# Substitutions in a nanobody against ribonuclease P protein component 1

The target is ribonuclease P protein component 1 from Nitrososphaerota, or possibly one domain of it: MKEVLKKTMITPKNILSHELIGLSATIITSPQPTILGLSGTIIFETKNMLTLRTSAGPKKISKISAEKMRVLLPSSACFIRGPSLIGRPEDRVARTH

The starting binder is a nanobody (VHH): EVQLVESGGGLVQPGGSLRLSCAASGFTVSTYNMGWFRQAPGQEREFVALILSIDGFPDYEDSAKGRFTISRDNAKNTVYLQMNSLKPEDTGVYFCAAIRFDPETGNNKVYWGQGTQVTVSS

The predicted pose of the binder on its target:
């Protein structure tokens, strides 16, 4: 299986077309102070929501309220605006851009 | 007991500068995510700036970027907001916030200061 699959390396330029599951994220801008600075691993994604694994367990947050997130990559950090992620993950990843 | 006391507000002309201070007691500022919010009359409290506890990474709302700098002085247990190139739309009461994740509830706990008035007017 893995010998026949090739994955594009995740970079800041392709992150919006990449699967987000497994990436560490921190909410750095939000109108909701109750999620500001919240950090965890992205473990689930739907059209409008992300679920982060936090030290208190899974926390479901809306993509809209995560106005800016810092997402850690192997050798860098990337900044994503949550509203830009609205849509089903399979549709976003399937897009050529 | 967690307490935050803001100071440094005032009246300035457009293009002027102010430095806000947030003196903390009852906790160590470097162990909390620390932030600044502002509220204009008749408006909801809006995010201005954040400094993360884990690595000191600062972030800003879009209009503040390049003009404002959040910082902390651990020896004085104080967080600052240096505000340059001030505009009339920066007018409002500025609140310091100390933000800590509460693992029992799964939500942040937010402690607020009393606020300091900033007025930018010609």
């Amino acid at each position: 299986m893995k010998e026949v699959l090739k994955k594009t390396m995740i970079t800041p330029k392709n992150i919006l077309s990449h699967e987000l599951i497994g990436l560490s994220a921190t909410i750095i801008t939000s109108p909701q102070p109750t999620i500001l600075g919240l950090s965890g691993t992205i473990i689930f994604e739907t059209k409008n929501m992300l679920t982060l694994r936090t030290s208190a367990g899974p926390k479901k947050i809306s993509k809209i309220s995560a106005e800016k997130m810092r997402v850690l990559l192997p050798s860098s950090a990337c900044f994503i605006r949550g509203p830009s992620l609205i849509g089903r993950p399979e549709d976003r990843v399937a897009r050529t851009h | 007991e967690v307490q935050l006391v803001e100071s440094g507000g005032g009246l300035v002309q457009p293009g002027g500068s102010l430095r806000l201070s947030c003196a903390a007691s009852g906790f160590t500022v470097s162990t909390y995510n620390m932030g600044w919010f502002r509220q204009a009359p008749g408006q909801e409290r809006e995010f201005v700036a954040l400094i993360l506890s884990i690595d000191g990474f600062p972030d800003y709302e879009d209009s503040a970027k390049g003009r404002f700098t959040i910082s902390r002085d651990n020896a004085k247990n104080t967080v600052y907001l240096q505000m340059n190139s001030l505009k009339p739309e920066d007018t409002g009461v500025y609140f310091c916030a100390a933000i800590r994740f509460d693992p029992e509830t799964g939500n942040n706990k937010v402690y607020w200061g009393q606020g300091t008035q900033v007025t930018v007017s010609s």

The target site spans Thr26 to Pro31, Pro33 to Leu38 and Thr54 to Ala56, together with the strand residues Lys59, Lys68, Arg70 and Phe79. Numbering runs sequentially along each chain and follows no antibody scheme.

All structures and outcomes here come from computation, not laboratory measurement. Each trial alters the best design so far, called the parent, and is compared with it.

## 1. What does Asp55Tyr do in CDR2?

It is expected to hurt, and the starting design remains the parent. A small acid becomes a large aromatic residue, but neither version can be placed reliably on the target, so no contact explains the result.

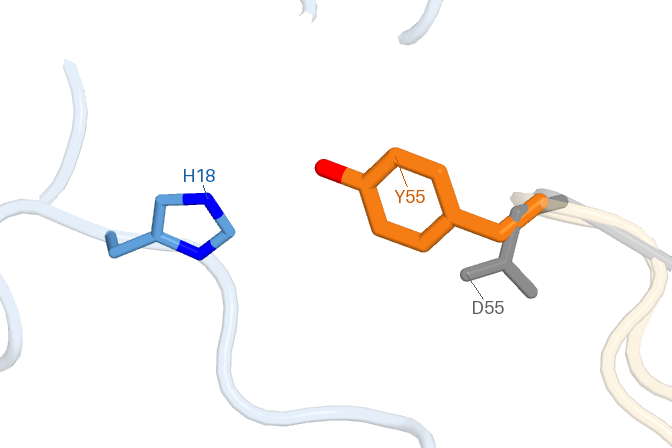
Asp55Tyr near target His18, with the old binder overlaid on the new pose, the old side chain in gray, the new in orange and the target in blue. Dashes in these pictures mark polar contacts in a single prediction; only those that persist from model to model count as bonds in the text.

## 2. How does Asp59Tyr/Phe101Ser/Asn108Gln fare?

This variant is a poorer predicted binder and is set aside. With one change in CDR2 and two in CDR3, the binding position stays uncertain, and the loss cannot be assigned to any one substitution.

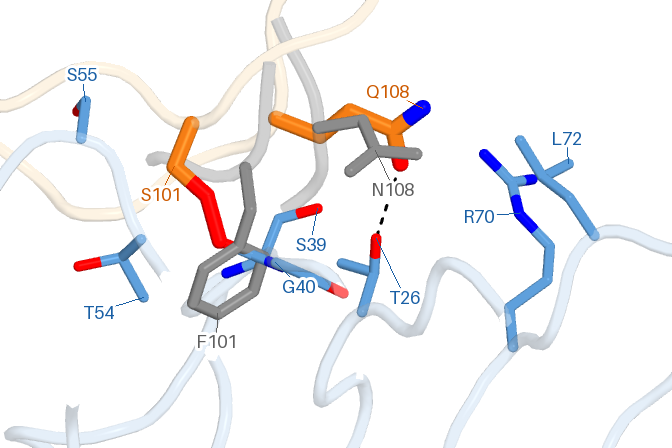
Asn108Gln and Phe101Ser, with the old binder overlaid on the new pose, among target residues including Thr26, Ser39, Thr54 and Arg70.

## 3. What comes of Leu52Arg/Gly56Asn/Phe57Ile?

These CDR2 substitutions are together expected to hurt, so the parent stands. They add a charge, replace a flexible glycine and remove an aromatic ring, but there is no dependable model of the complex to show which matters.

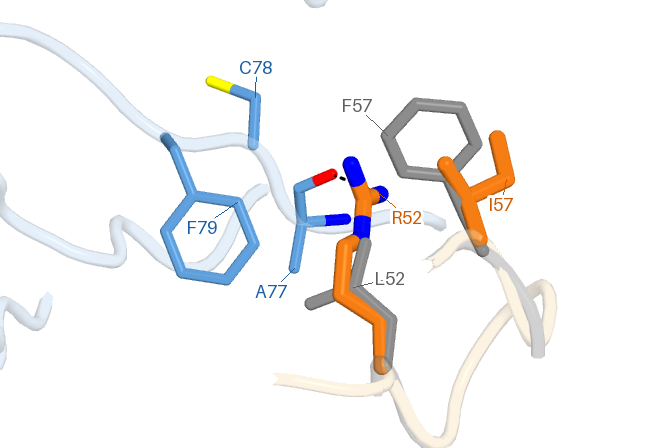
Leu52Arg and Phe57Ile near target Ala77, Cys78 and Phe79, with the old binder overlaid on the new pose.

## 4. What does Ile99Leu do in CDR3?

It gives a far better predicted binder, which becomes the parent. The earlier design has no settled position on the target, whereas this one does, with binder Leu99 resting against target Leu36.

Both side chains are hydrophobic and equal in size, but isoleucine branches next to the backbone and leucine one carbon farther out. Shape is therefore the likely difference: leucine may fit target Leu36 better, or let CDR3 adopt a more suitable conformation.

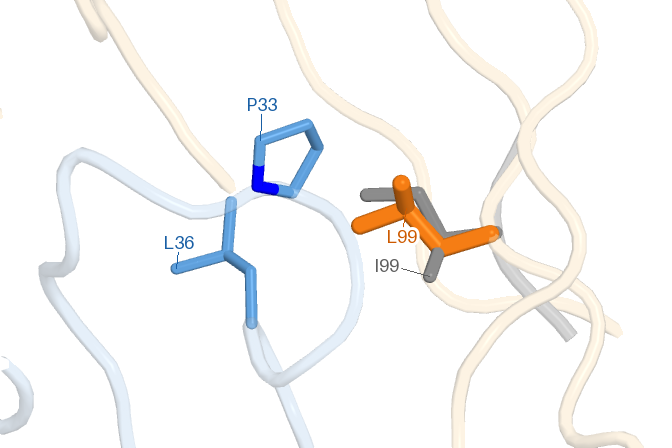
Ile99Leu beside target Pro33 and Leu36.

## 5. How does Gly106Ala affect the design?

Predicted binding is about the same, and the glycine stays. In the parent, this CDR3 residue only grazes target Leu38, Ala56 and Lys59. Alanine does likewise and also brushes target Thr54, so a methyl group seems to fit without adding useful packing.

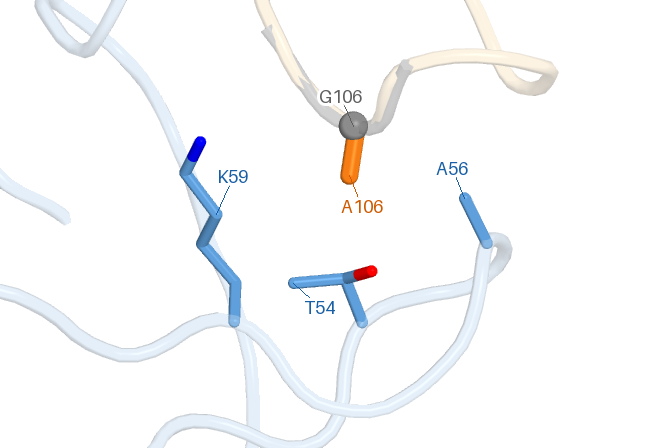
Gly106Ala near target Thr54, Ala56 and Lys59.

## 6. What happens with Glu104Arg?

It is expected to make little difference and is not carried forward. Neither side chain at this CDR3 position keeps a lasting contact with the target, which probably explains why even a charge reversal is tolerated.

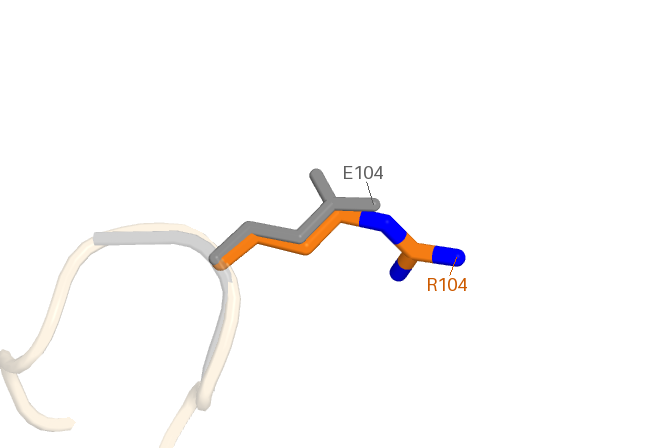
Glu104Arg, with no target residue near enough to be shown.

## 7. How does Asn33Leu/Phe101Tyr/Asn107Trp fare?

The result is a far poorer predicted binder, and the parent is kept. In the parent, Asn33 of CDR1 hydrogen-bonds to the backbone of target Gly37, and binder Phe101 lies against target Leu38 and Ala56. Binder Asn107 touches target Thr34 and hydrogen-bonds to target Lys59.

The variant has no reliable placement. Leucine cannot make the side-chain hydrogen bond, and the other two substitutions add bulk at existing contacts. Any of these could be responsible.

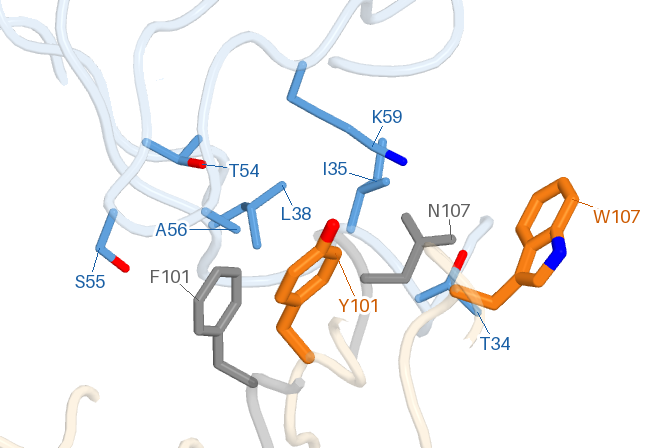
Phe101Tyr and Asn107Trp overlaid on the parent's pose, near target residues including Thr34, Leu38, Ala56 and Lys59.

## 8. What comes of Asp59Trp/Phe101Leu/Asn108Leu?

The combination is expected to hurt greatly and is dropped. The parent's Asp59 lies against target Ile28 and Lys68, forms a salt bridge with that lysine and hydrogen-bonds to target Thr29. Binder Asn108 hydrogen-bonds to the target backbone at Pro33, Thr34 and Leu36.

With both made hydrophobic, and the ring of binder Phe101 removed from beside target Leu38 and Ala56, the binding position becomes uncertain. Losing the polar contacts is a plausible cause, though this trial does not separate the three changes.

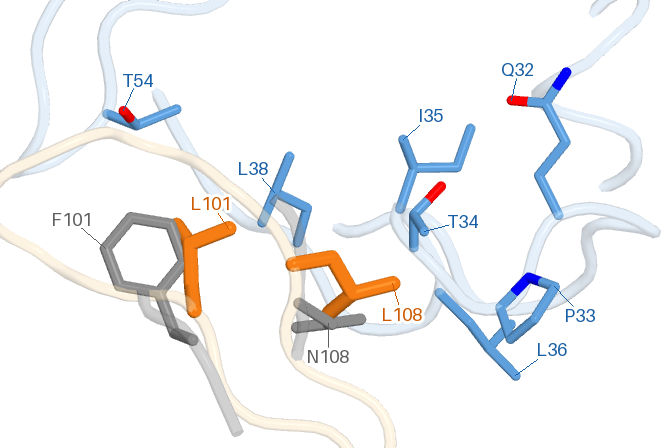
Asn108Leu and Phe101Leu overlaid on the parent's pose, with target Gln32 to Leu36, Leu38 and Thr54.

## 9. What does Leu52Asn do in CDR2?

It makes a much poorer predicted binder, so the leucine stays. Binder Leu52 sits against target Thr26, while the asparagine variant cannot be positioned with confidence. The two side chains are similar in size, which suggests that this contact with the target strand depends on a nonpolar surface.

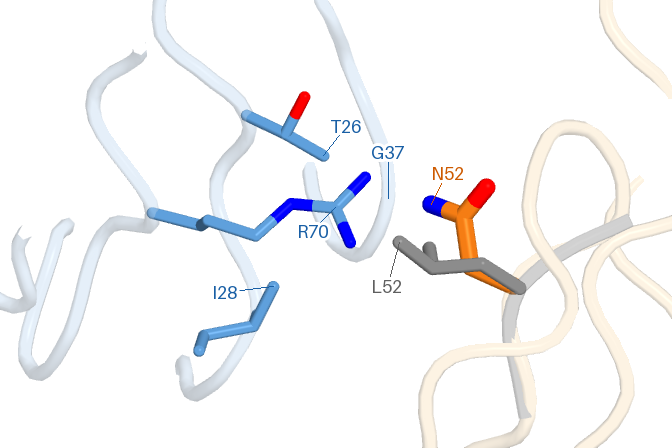
Leu52Asn overlaid on the parent's pose, near target Thr26, Ile28, Gly37 and Arg70.

## 10. How does Pro103Trp affect the design?

This CDR3 substitution is expected to hurt and is not kept. Proline only skims target Ala56, whereas tryptophan presses against target Ser55. The new contact does not explain the loss. Perhaps proline's rigidity shapes the binder loop, and a large ring against a small polar serine offers little in return.

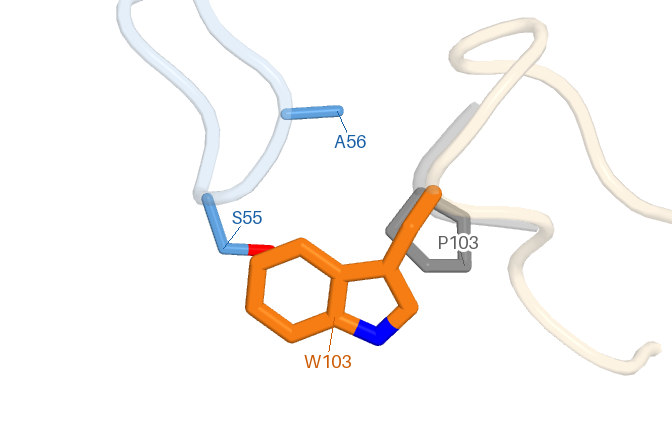
Pro103Trp beside target Ser55 and Ala56.

## 11. What happens with Gly106Glu?

A far poorer predicted binder results, leaving the parent in place. Glycine's light contacts with target Leu38, Ala56 and Lys59 give way to a hydrogen bond from the binder's backbone to that lysine. The acid group itself gains no salt bridge. Since alanine is tolerated here, glutamate's length or charge is the likely burden.

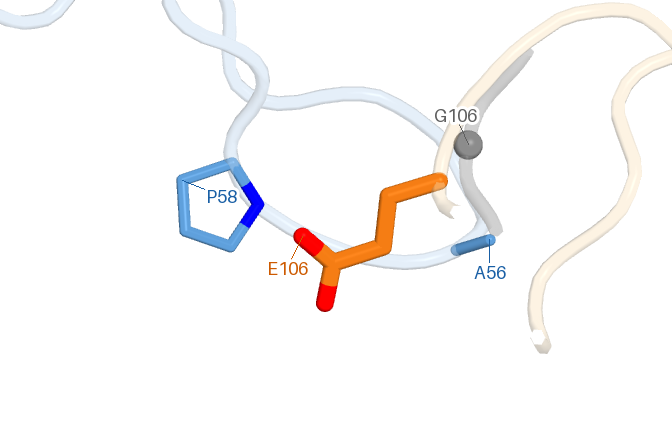
Gly106Glu near target Ala56 and Pro58.

## 12. What does Asn108Tyr do in CDR3?

It is expected to hurt severely, and the asparagine is retained. Besides its side-chain hydrogen bonds to the backbone of target Pro33, Thr34 and Leu36, binder Asn108 nestles against Thr34 and bonds to it backbone to backbone. The tyrosine variant has no trustworthy position on the target.

A compact amide can both donate and accept hydrogen bonds along a loop's exposed backbone, an arrangement that a long aromatic side chain probably cannot copy. This also fits trial 8, which puts leucine here.

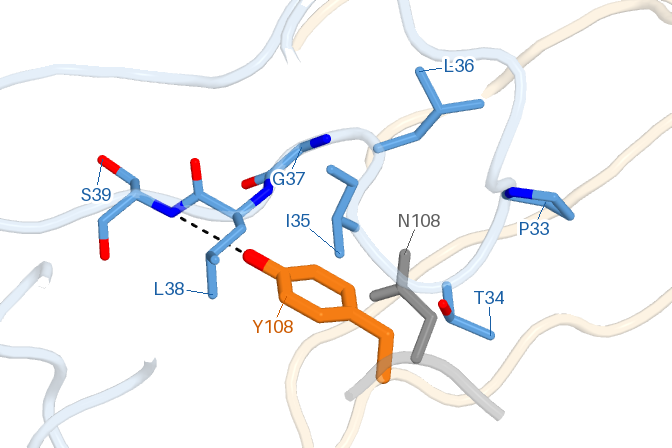
Asn108Tyr with the target stretch from Pro33 to Ser39.

## 13. How does Asp59Glu fare?

It is neither a better nor a poorer predicted binder to any clear degree, so the parent is unchanged. Glutamate keeps the contact with target Ile28 and the salt bridge to target Lys68, but lacks aspartate's hydrogen bond to target Thr29. The longer acid appears to be an adequate replacement.

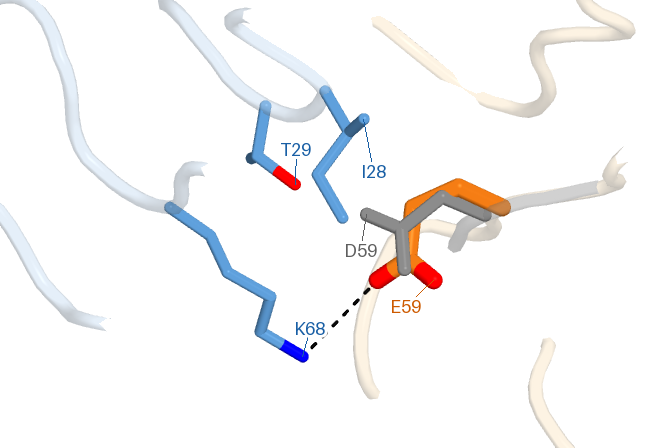
Asp59Glu beside target Ile28, Thr29 and Lys68.

## 14. How does Asp59Asn fare?

It is expected to help, and this variant becomes the parent, carrying Ile99Leu as well. Binder Asn59 still lies against target Ile28 and bonds to target Thr29. The salt bridge with target Lys68 becomes a hydrogen bond, and a new hydrogen bond reaches the backbone of target Ile28.

Unlike a charged carboxylate, an amide can donate a hydrogen bond. With the two acids performing alike, that ability seems more valuable here than a negative charge.

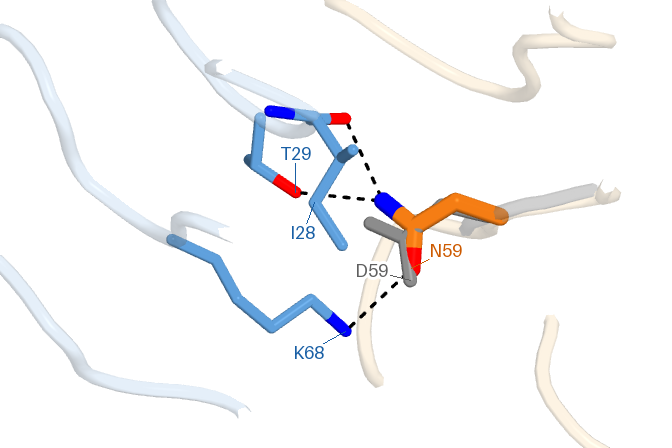
Asp59Asn beside target Ile28, Thr29 and Lys68.

## 15. What comes of Gly106Trp?

The variant is a much poorer predicted binder and is discarded. Where glycine hardly meets the target, tryptophan lies against target Leu38, Ser39, Leu52, Thr54, Lys59 and Ile61 and hydrogen-bonds to the backbone of Ser39.

Elsewhere, however, binder Phe101 loses its contact with target Ala56, and binder Asn107 loses its hydrogen bond to target Lys59. The ring may make room for itself by displacing its CDR3 neighbours. Taken with alanine and glutamate, it suggests that this position suits only small residues.

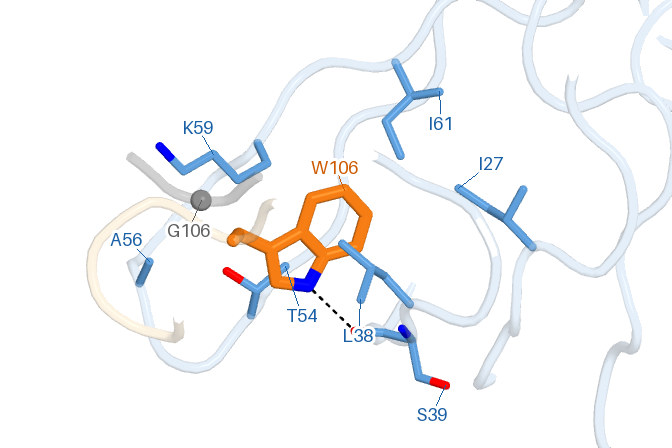
Gly106Trp among target residues including Leu38, Ser39, Thr54, Lys59 and Ile61.

## 16. What does Phe101Leu do on its own?

It leaves predicted binding about level, and the parent keeps phenylalanine. Leucine meets the same target residues, Leu38 and Ala56, so an aromatic ring appears unnecessary. This points to the other two substitutions as the likelier source of the loss in trial 8.

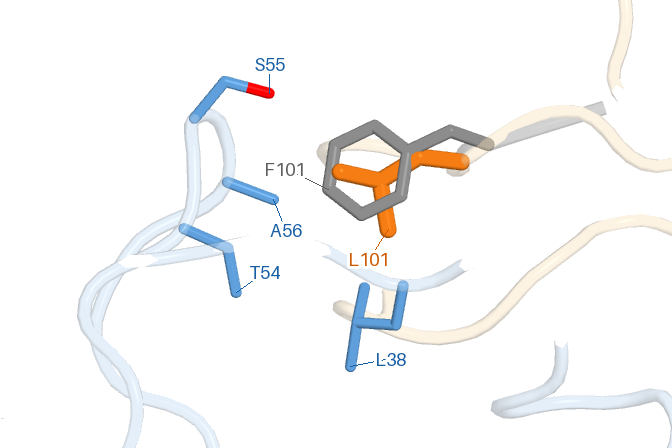
Phe101Leu near target Leu38, Thr54, Ser55 and Ala56.

## 17. What happens with Arg100Glu/Phe101Leu/Asn107Gly?

Together they give a better predicted binder, and all three are kept. Binder position 100 has no persistent target contact before or after. At binder position 101, packing moves from target Leu38 and Ala56 to Ser55 and Ala56. Binder Gly107 gives up asparagine's hydrogen bond to target Lys59 and only brushes target Thr34, Leu38 and Lys59, while the backbone of binder Thr105 gains a hydrogen bond to that lysine.

CDR3 may be settling differently, and its more negative charge may suit a site with several basic residues. Phe101Leu alone changes little, but no single substitution can be credited with the gain.

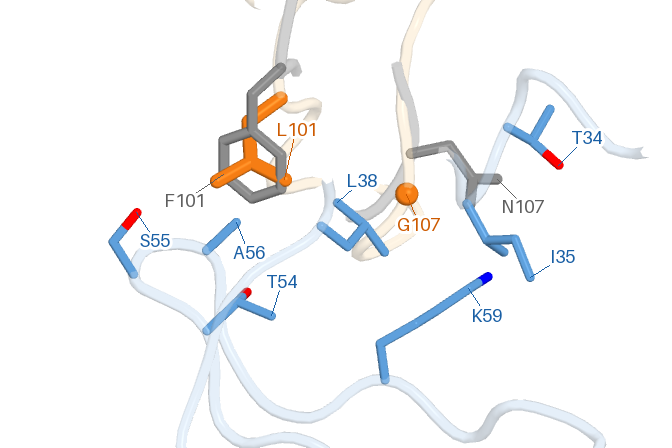
Phe101Leu and Asn107Gly among target residues including Thr34, Leu38, Ser55, Ala56 and Lys59.

## Which design comes out best?

The best design carries Asp59Asn/Ile99Leu/Arg100Glu/Phe101Leu/Asn107Gly. It is a far better predicted binder than the start, and its interface is modelled with confidence.

Its sequence is: EVQLVESGGGLVQPGGSLRLSCAASGFTVSTYNMGWFRQAPGQEREFVALILSIDGFPNYEDSAKGRFTISRDNAKNTVYLQMNSLKPEDTGVYFCAALELDPETGGNKVYWGQGTQVTVSS

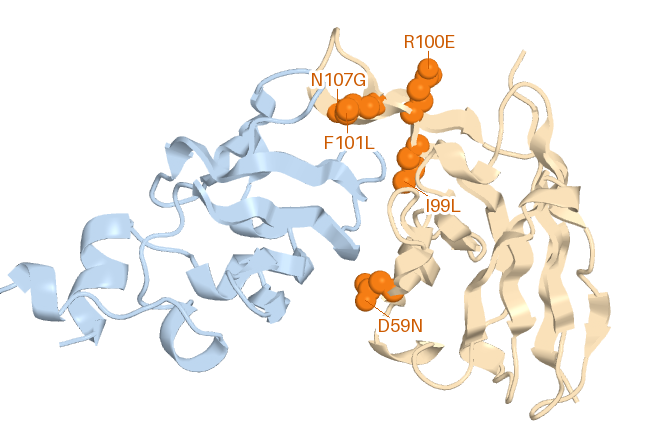
The whole final complex, with the target in pale blue, the binder in pale orange and the side chains that differ from the start as orange spheres.

## What does this target want from a binder?

The predictions favor hydrophobic cover for target Pro33 and Leu36. Binder Leu99, Leu50 and the framework residues Phe37 and Phe47 meet Leu36, while binder Phe37, Val110 and Trp112 meet Pro33. Of these binder positions only 99 is varied, and there leucine is strongly preferred to isoleucine. Nonpolar side chains also suit binder position 52, against target Thr26, and position 101, where leucine or phenylalanine reaches target Ala56.

The favored polar contacts come largely from short amides that bond to the target's backbone: binder Asn108 at the Pro33 to Leu36 loop, Asn59 at Ile28 and Asn33 at Gly37, though Asn33 is never changed alone. The final model also pairs binder Asp55 with target Arg70 in a salt bridge, lays binder Phe57 against target Arg70 and Phe79, and bonds the backbone of binder Thr105 to target Lys59.

Within the binder, the predictions favor glycine or alanine at 106 and proline at 103, and they accept either charge at 104. They argue against bulk at 103, 106 or 108 and against trading Leu52 for a polar residue. A substitution that adds contacts can still be expected to hurt, especially if its neighbours lose theirs.